# Nanobody variants against a protein-tyrosine-phosphatase

The target is a protein-tyrosine-phosphatase, or possibly one domain of it, from unclassified Elusimicrobiota.

Target sequence: MKILFVCTGNTCRSVMAEGFLRKLKNVHSADWLDIKSCGTGATPGLKVPKIVLKIILDEGVDLSDHISTPVNKLIAGVSDYIFTMEEHHKNEIIRRYPELKDRVYLLKEFAINRKLDEPDVADPIGQPDEVYLQAAAEIKGLVEKLFTIIDKKRLEQ

Starting nanobody, numbered sequentially rather than by an antibody scheme: QVQLQESGGGLVQPGGSLRLSCAASGRTSNALSMSWFRQAPGKEREFVATAYTIRGSTFYADSVQGRFTVSRDNAKNTVYLQMNSLKPEDTAVYYCAIVVVEDDGDPTFYWGQGTQVTVSS

A model of the two together, with the target as the first chain:
């Protein structure tokens, strides 16, 4: 099962989500998972901010070699599930790759399993460290729910 | 395609300031981000700052955080880099870059020619 997390820059939120799911993959020996992240507006070759690397390293996952990657038809097209942080990320992927519309989900709505009035995971970029920690805590909880859902779906196949 | 024109480089003393500009022309309507990179002699090109089109968010390398400010004028398709408290270590060729979505939906990156910044006594 190929999972793709999407934000704007691929330096913060999508990297956090990748890190938290990699933690769960390791803990549960979920070798059936292949996890990647990208950004709708990502500049290629950016390193992850130190605060994000520290948050994920505290989970036992080292993403220090991660390089920001823009979304493209190859990485999106091979993905079984595409999870976006914000509605405009979802809309942008569907606009570029309309054939993928049934694979693209808002992370928050998918994890909670209902429509939401505020479906976006807020962008911490440019904010104080406590905003990064709040975003990380929210994404961690969403990814834990996500893992339970996709693990059940995998067993039903 | 997309053409990038950097300007505003020069010689400045330590502690001084410079403002770089990069004007984008051509097919820029689908621009997603504009960025600054730099390359010192004998070193790899490194990221400096980016300004995203959506929500006007910005992102900086640790080495320039708090000293440099990136901004955009979307109407002019121009990105700026305000460089304050300049150090000799900031001496490099500064390159502008843009991410544009092509007709096939895939991103393409365009680079400018670069502008020299020299911080020296």
């Amino acid at each position: 099962m190929k999972i793709l997390f999407v934000c704007t820059g691929n330096t913060c939120r999508s990297v956090m989500a990748e890190g938290f799911l990699r933690k769960l993959k390791n803990v549960h020996s979920a070798d059936w998972l292949d996890i990647k992240s990208c950004g709708t507006g990502a500049t290629p070759g950016l390193k992850v901010p130190k605060i994000v690397l520290k948050i994920i390293l505290d989970e036992g996952v080292d993403l220090s070699d991660h390089i920001s990657t823009p979304v493209n038809k190859l990485i999106a097209g091979v993905s079984d599930y595409i999870f976006t942080m914000e509605e405009h990320h979802k809309n942008e992927i569907i606009r570029r790759y309309p054939e993928l519309k049934d694979r693209v989900y808002l992370l928050k709505e998918f994890a909670i399993n209902r429509k939401l009035d505020e479906p976006d995971v807020a962008d911490p970029i440019g904010q104080p460290d406590e905003v990064y920690l709040q975003a990380a805590a929210e994404i961690k909880g969403l990814v834990e729910k996500l893992f339970t859902i996709i693990d059940k779906k995998r067993l039903e196949q | 395609q997309v053409q990038l024109q950097e300007s505003g480089g020069g010689l400045v003393q330590p502690g001084g300031s410079l403002r770089l500009s990069c004007a984008a022309s051509g097919r820029t309507s689908n621009a997603l981000s504009m960025s600054w990179f730099r390359q010192a002699p004998g070193k790899e090109r490194e990221f400096v700052a980016t300004a995203y089109t959506i929500r006007g968010s910005t992102f900086y390398a640790d080495s320039v955080q708090g000293r440099f400010t990136v901004s955009r004028d979307n109407a002019k398709n121009t990105v700026y880099l305000q460089m304050n408290s300049l150090k000799p270590e900031d001496t490099a060729v500064y390159y502008c870059a843009i991410v544009v979505v092509e007709d096939d939906g895939d991103p393409t990156f365009y680079w400018g020619q670069g502008t020299q910044v020299t911080v020296s006594s």

All structures and changes in binding described here are computed, and none has been measured.

## CDR3 and positions at the margin

Val99Asn + Pro107Asp is a far poorer predicted binder than the starting design, the first parent. In CDR3, Val99 grazes target Ala42 and Thr43, and Pro107 rests on target Pro70 and Asn72. Replacing proline with a flexible, charged residue may unsettle the loop, but the variant has no reliable pose to confirm this.

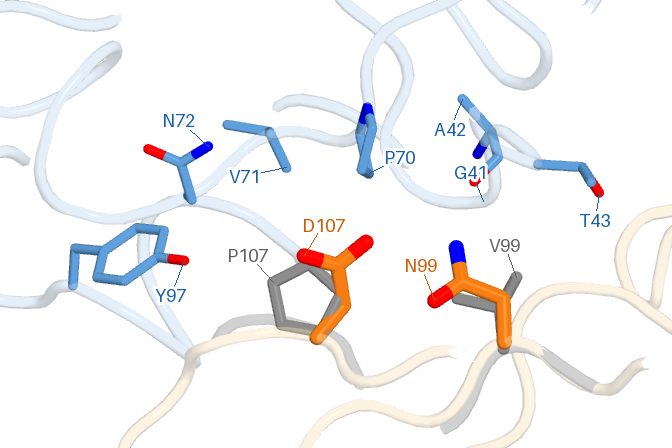
Val99Asn + Pro107Asp overlaid on the parent's pose near target Ala42, Thr43, Pro70 and Asn72, with old side chains gray, new ones orange and target residues blue. In every panel, a dashed line is a polar contact in that particular model; the text goes by what most predictions agree on, which may be fewer bonds.

With Met34Ser + Thr53Val, computed binding goes down sharply. Neither Met34 in CDR1 nor Thr53 in CDR2 has a lasting contact with the target, and the variant cannot be placed with confidence, so contacts do not explain the drop.

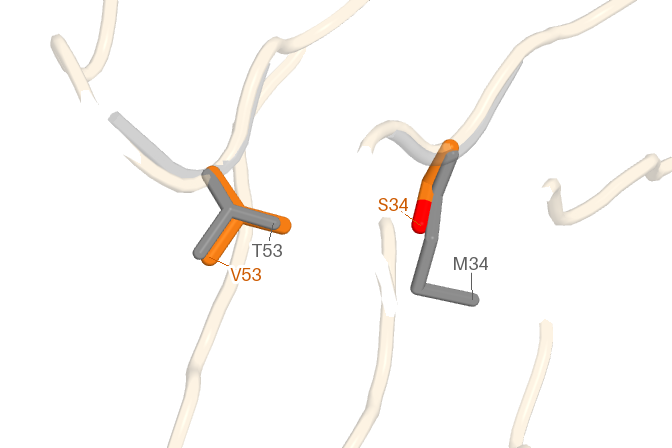
Met34Ser + Thr53Val overlaid on the parent's pose, with no target residue near enough to draw.

Met34Ser + Thr58Gly + Val99Asn comes out ahead in the prediction and becomes the parent. Asn99 hydrogen-bonds to the backbone of target Ala42, which valine's side chain cannot do. Position 34 stays clear of the target, and position 58 still only brushes target Ile125. Elsewhere, binder Ser33 loses its hydrogen bond to target Thr43, and binder Arg55 comes near the like-charged target Arg13. The new bond is a plausible source of the gain, though no mutation is isolated. Val99Asn and Met34Ser each fared badly earlier, so their partners evidently matter.

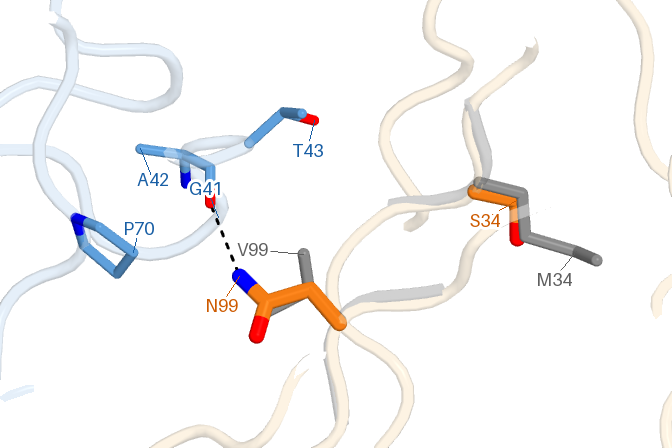
Val99Asn and Met34Ser, with target Gly41, Ala42, Thr43 and Pro70.

## Around target Gly41 and Tyr97

Leu32Phe + Tyr52Leu ranks far worse. Leu32 in CDR1 lies against target Gly41, and Tyr52 in CDR2 covers target Thr8, Gly9 and Gly41. Glycines expose backbone that a flat ring can lie on, and leucine may fit it less well, although the new pose is too uncertain to tell.

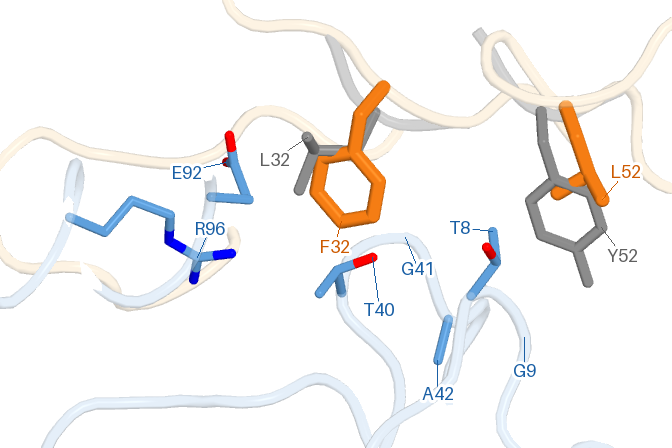
Leu32Phe + Tyr52Leu overlaid on the parent's pose near target Thr8, Gly9 and Gly41.

Computed binding also falls steeply for Leu32Ala + Gly105Phe + Asp106Gly. In the parent, the Gly105 backbone hydrogen-bonds to target Arg96 and Tyr97. Asp106 sits against target Asn72 and Lys73 and bonds to the Lys73 backbone and to Tyr97. No dependable pose emerges, but the mutations probably disrupt this polar network while also shrinking the side chain that meets target Gly41.

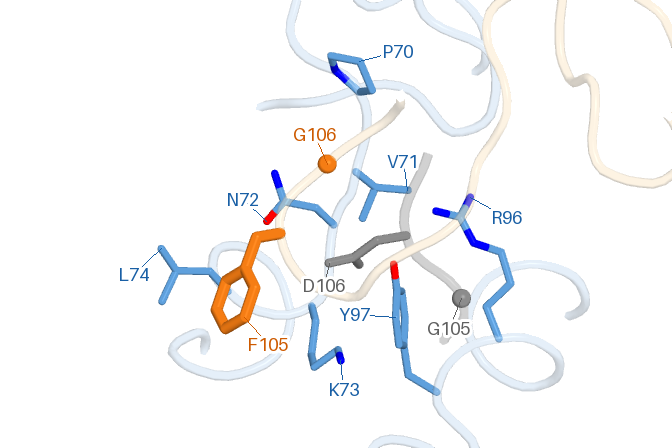
Gly105Phe and Asp106Gly overlaid on the parent's pose near target Asn72, Lys73, Arg96 and Tyr97.

Thr50Ile + Asn99Asp + Phe109Leu falls far behind in the prediction, with no settled pose. Isoleucine lacks the hydroxyl through which Thr50 bonds to target Thr43. Aspartate puts a charge in place of the amide that bonds to the target's Ala42 backbone, and leucine removes a ring lying on target Thr43 and Pro44. Any of these could contribute.

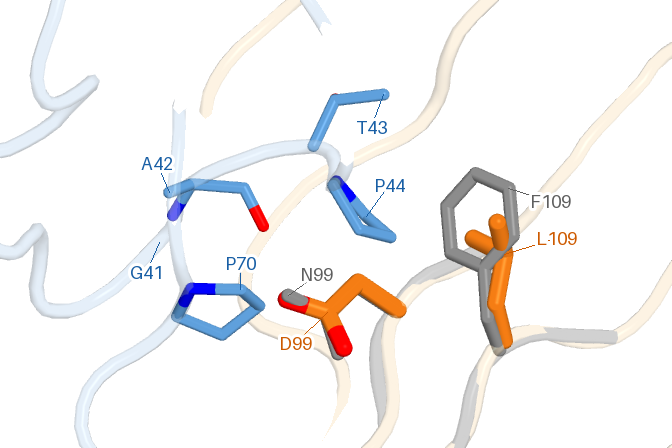
Asn99Asp and Phe109Leu overlaid on the parent's pose near target Ala42, Thr43 and Pro44.

## CDR2 and the CDR3 contacts across from it

Thr50Gln + Tyr52Glu + Ser57Ile is a much poorer predicted binder. Gln50 keeps the bond to target Thr43, and Ile57 only skims target Asp123 and Ile125. Glu52 still meets target Thr8 but leaves Gly9 and Gly41, and it brings negative charge near Asp123. Binder Ile54 also loses its contact with target His88. Trading a ring for an acid looks the likeliest cost.

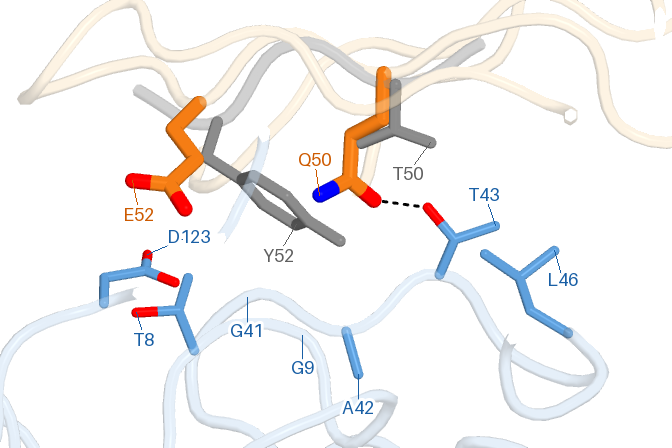
Tyr52Glu and Thr50Gln, with target Thr8, Gly9, Gly41, Thr43 and Asp123.

Arg55His + Ser57Ile + Asn99Tyr ranks much worse. His55 gives up arginine's salt bridge to target Asp123 and its close contact with Thr8 and Ile125, while Ile57 settles against Ile125. Tyr99 covers target Gly41, Ala42 and Pro70 but drops the Ala42 backbone bond. Binder Gly105 loses its bond to target Arg96, and binder Asp106 its packing on target Lys73, suggesting that the bulky ring disturbs CDR3.

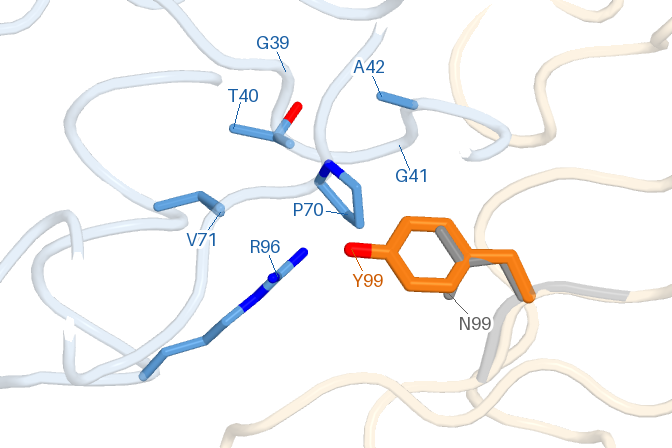
Asn99Tyr, with target Gly41, Ala42, Pro70 and Arg96.

Gly58Asp + Asp106Tyr sends computed binding far down and leaves the pose unresolved. Gly58 has only a glancing contact with target Ile125, whereas Asp106 bonds to target Tyr97 and the Lys73 backbone. Tyrosine may be too large to reproduce those short polar links, though the new acid at 58 could also be responsible.

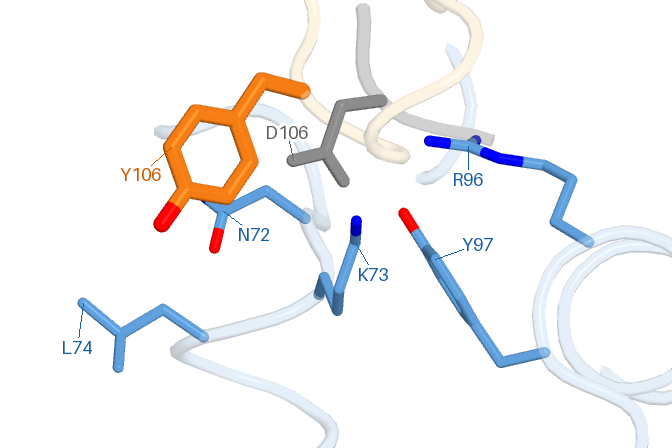
Asp106Tyr overlaid on the parent's pose near target Asn72, Lys73 and Tyr97.

Tyr52Phe + Ser57Gly + Phe59Tyr comes out behind in the prediction. Phe52 retains tyrosine's contacts, and Gly57 loses a faint touch on target Ile125. Tyr59 stays on target Thr11, Leu46 and Pro49, reaches Ile125 and adds a bond to the Lys47 backbone. Binder Arg55 is also no longer close to target Arg13. These mostly benign changes do not account for the decline.

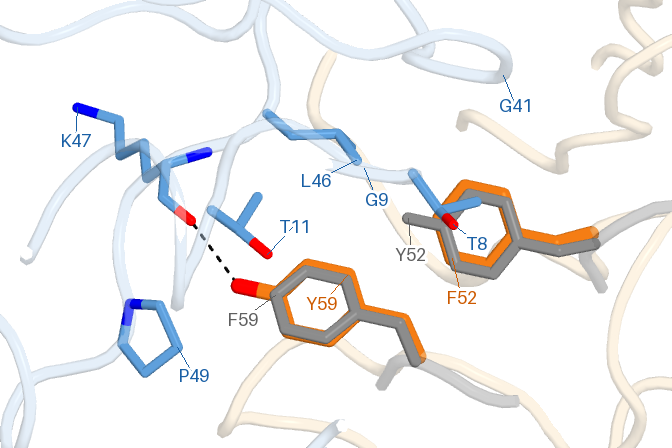
Phe59Tyr and Tyr52Phe, with target Thr8, Gly9, Thr11, Leu46, Lys47 and Pro49.

Ser57Ile + Asn99Tyr is a far poorer predicted binder, so the earlier drop with this pair does not require Arg55His. Ile57 hardly meets target Ile125. Tyr99 again covers target Gly41, Ala42 and Pro70, now bonding to Arg96 and the Thr40 backbone. Yet the Ala42 bond and the link from binder Gly105 to target Arg96 are lost once more. The ring's added contacts may come at the loop's expense, although Ser57Ile cannot be excluded as the cause.

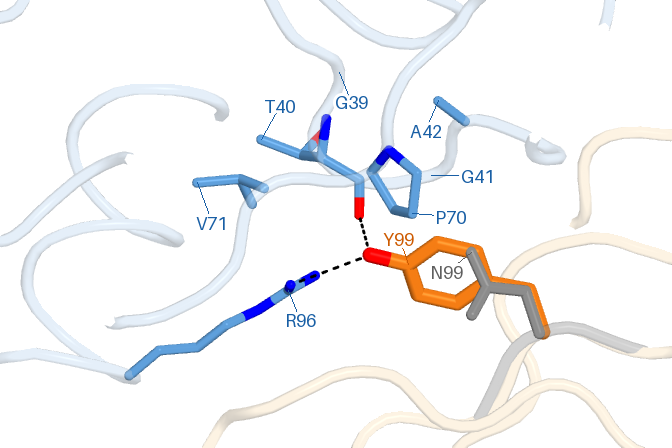
Asn99Tyr, with target Thr40, Gly41, Ala42, Pro70 and Arg96.

With Arg55Asn + Val101Pro, computed binding goes up, and this variant becomes the parent. Arg55 lay on target Thr8 and Ile125 and formed a salt bridge with Asp123, but sat near the positive Arg13. Neutral Asn55 merely brushes Asp123. Pro101 keeps valine's contact with target Arg96, while binder Leu32 and Pro107 ease away from target Gly41 and Pro70, respectively. Relief of repulsion or a stiffer CDR3 could explain the gain, and the two cannot be separated.

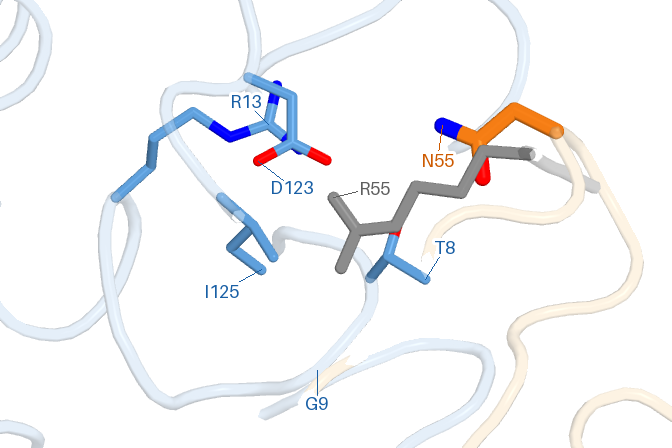
Arg55Asn, with target Thr8, Arg13, Asp123 and Ile125.

## Target Lys73, Arg96 and the Pro44 loop

Ile54Val + Asp104Gly + Asp106Thr ranks far worse. Val54 still rests on target His88, but Gly104 forfeits a salt bridge to target Lys73. Thr106 only grazes target Asn72, without the bonds to Lys73 and Tyr97, and binder Pro101 comes off target Arg96. Removing both acids from beside a lysine probably weakens this side of the interface.

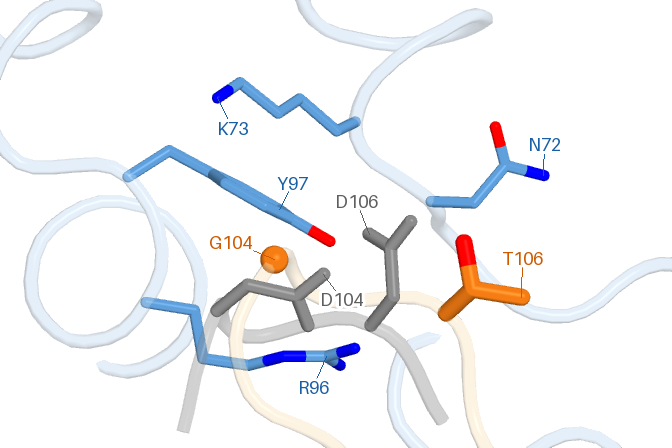
Asp104Gly and Asp106Thr, with target Asn72, Lys73, Arg96 and Tyr97.

Leu32Tyr + Ile54Ser + Ser57Arg ranks about level with the parent, which is retained. Tyr32 turns light contacts into packing on target Gly41 and Arg96 and bonds to Arg96. Arg57 bonds to the backbone of target Asp123 and Ile125. Binder Ser33, Asn55 and Pro107 also gain contacts. Against this, Ser54 hardly reaches target His88, binder Pro101 leaves target Arg96, and binder Gly105 loses its bonds to target Arg96 and Tyr97. The gains and losses appear to cancel.

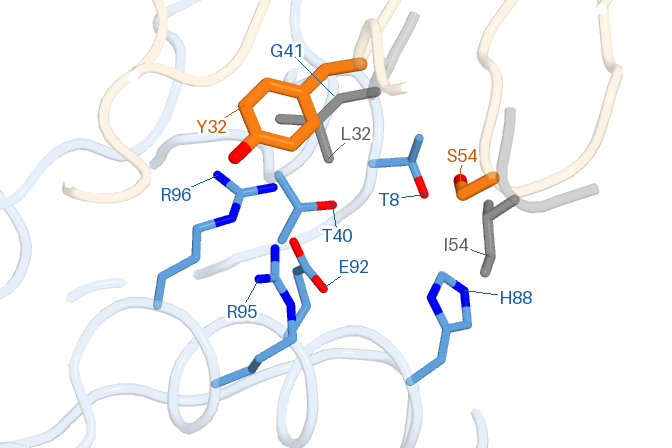
Leu32Tyr and Ile54Ser, with target Gly41, His88 and Arg96.

Thr53Val + Phe109Met leaves computed binding essentially unchanged and is not carried forward. Position 53 remains away from the target. Met109 keeps target Pro44 but not Thr43, while binder Pro107 regains target Pro70. A flexible hydrophobic side chain seems adequate at 109. Thr53Val is tolerated here, so its earlier poor result with Met34Ser may depend on context.

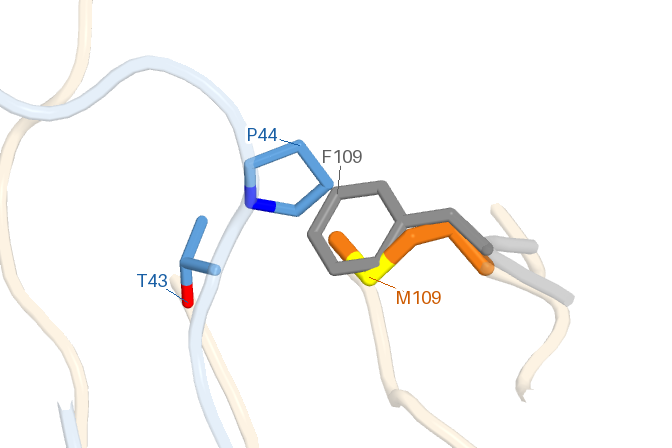
Phe109Met, with target Thr43 and Pro44.

## The aromatic positions of CDR2

Tyr52Glu + Ser57Tyr comes out far behind in the prediction. Glu52 touches target Thr8 and bonds to the Gly9 backbone, but loses the ring's packing on Gly9 and Gly41. Tyr57 lies on target Ile125 and Gly126. Binder Leu32 and Asn55 gain contacts with target Arg96 and Asp123, respectively, while binder Gly105 loses its Arg96 bond. The additions seem unable to make up for the missing ring.

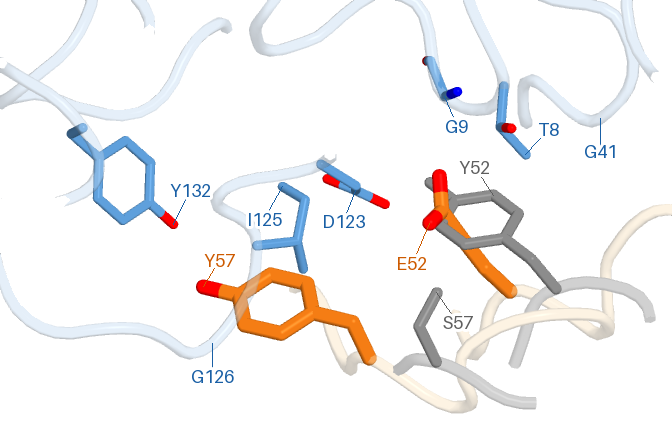
Tyr52Glu + Ser57Tyr, with target Thr8, Gly9, Gly41, Ile125 and Gly126.

For Ser33Gln + Tyr52His, computed binding drops heavily and no trustworthy pose is found. Both parent residues meet target Gly41, Ser33 through a hydrogen bond to its backbone. Glutamine may be too long for that spot, and histidine's smaller, more polar ring may cover the surface poorly.

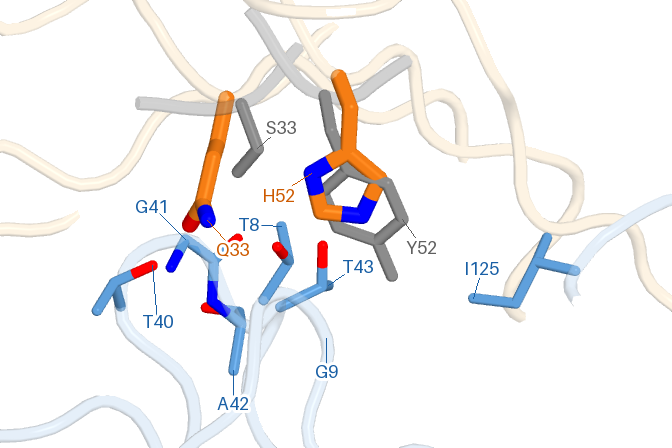
Ser33Gln + Tyr52His overlaid on the parent's pose near target Thr8, Gly9, Gly41 and Thr43.

Phe59Tyr + Pro107Ile is a much poorer predicted binder. Tyr59 keeps phenylalanine's contacts and again bonds to the target's Lys47 backbone. Ile107 lies on target Arg96 instead of Asn72, and binder Asp106 loses its packing on target Lys73, although binder Leu32 and Asn99 gain contacts with target Gly41. Losing proline may reshape CDR3, but Phe59Tyr also appears in an earlier decline.

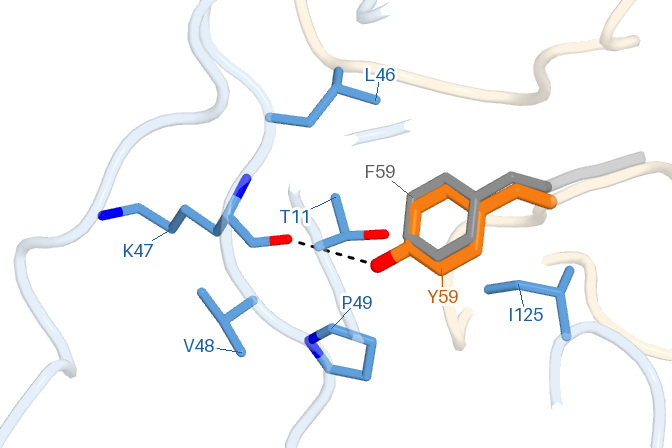
Phe59Tyr, with target Thr11, Leu46, Lys47, Pro49 and Ile125.

## What the predictions favor

The best design is Met34Ser + Arg55Asn + Thr58Gly + Val99Asn + Val101Pro. It is a far better predicted binder than the start, with a moderately confident interface.

Its sequence: QVQLQESGGGLVQPGGSLRLSCAASGRTSNALSSSWFRQAPGKEREFVATAYTINGSGFYADSVQGRFTVSRDNAKNTVYLQMNSLKPEDTAVYYCAINVPEDDGDPTFYWGQGTQVTVSS

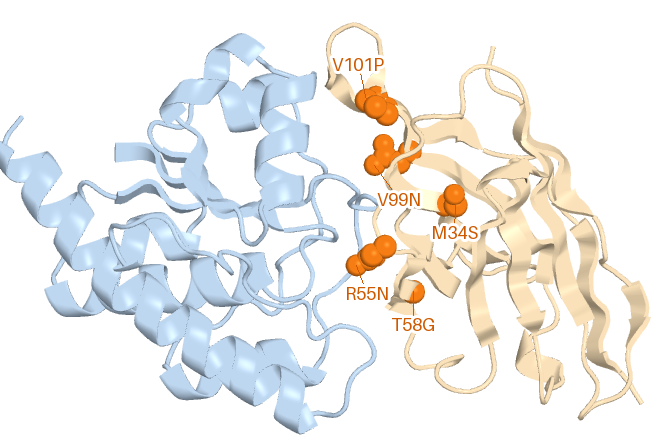
The whole final complex, with the target pale blue, the binder pale orange and side chains that differ from the start as orange spheres.

Along the target's Gly41 to Thr43 stretch, the predictions favor compact polar side chains: binder Ser33 and Asn99 for the backbone, and Ser35 and Thr50 for Thr43. Hydrophobic groups surround them, with binder Phe37 on target Thr43, Phe47 on Leu46, Phe109 or methionine on Pro44, and Ile54 on His88. Binder Tyr52 covers target Thr8, Gly9 and Gly41, and binder Phe59 covers target Thr11, Leu46, Pro49 and Ile125.

Facing target Asn72, Lys73, Arg96 and Tyr97, the favored CDR3 keeps the acids Asp104 and Asp106, the small Gly105, and prolines at 101 and 107. Near target Arg13, a neutral Asn55 is preferred, with the caveat that it arrives together with Pro101.

The predictions argue against losing the large ring at binder position 52, placing tyrosine or aspartate at 99, and replacing Asp106 or Pro107. Variants with Ser57Ile or Phe59Tyr also consistently rank worse. Every variant combines mutations, so these preferences are inferences, but extra contacts repeatedly bring no predicted gain when the existing CDR3 contacts are lost.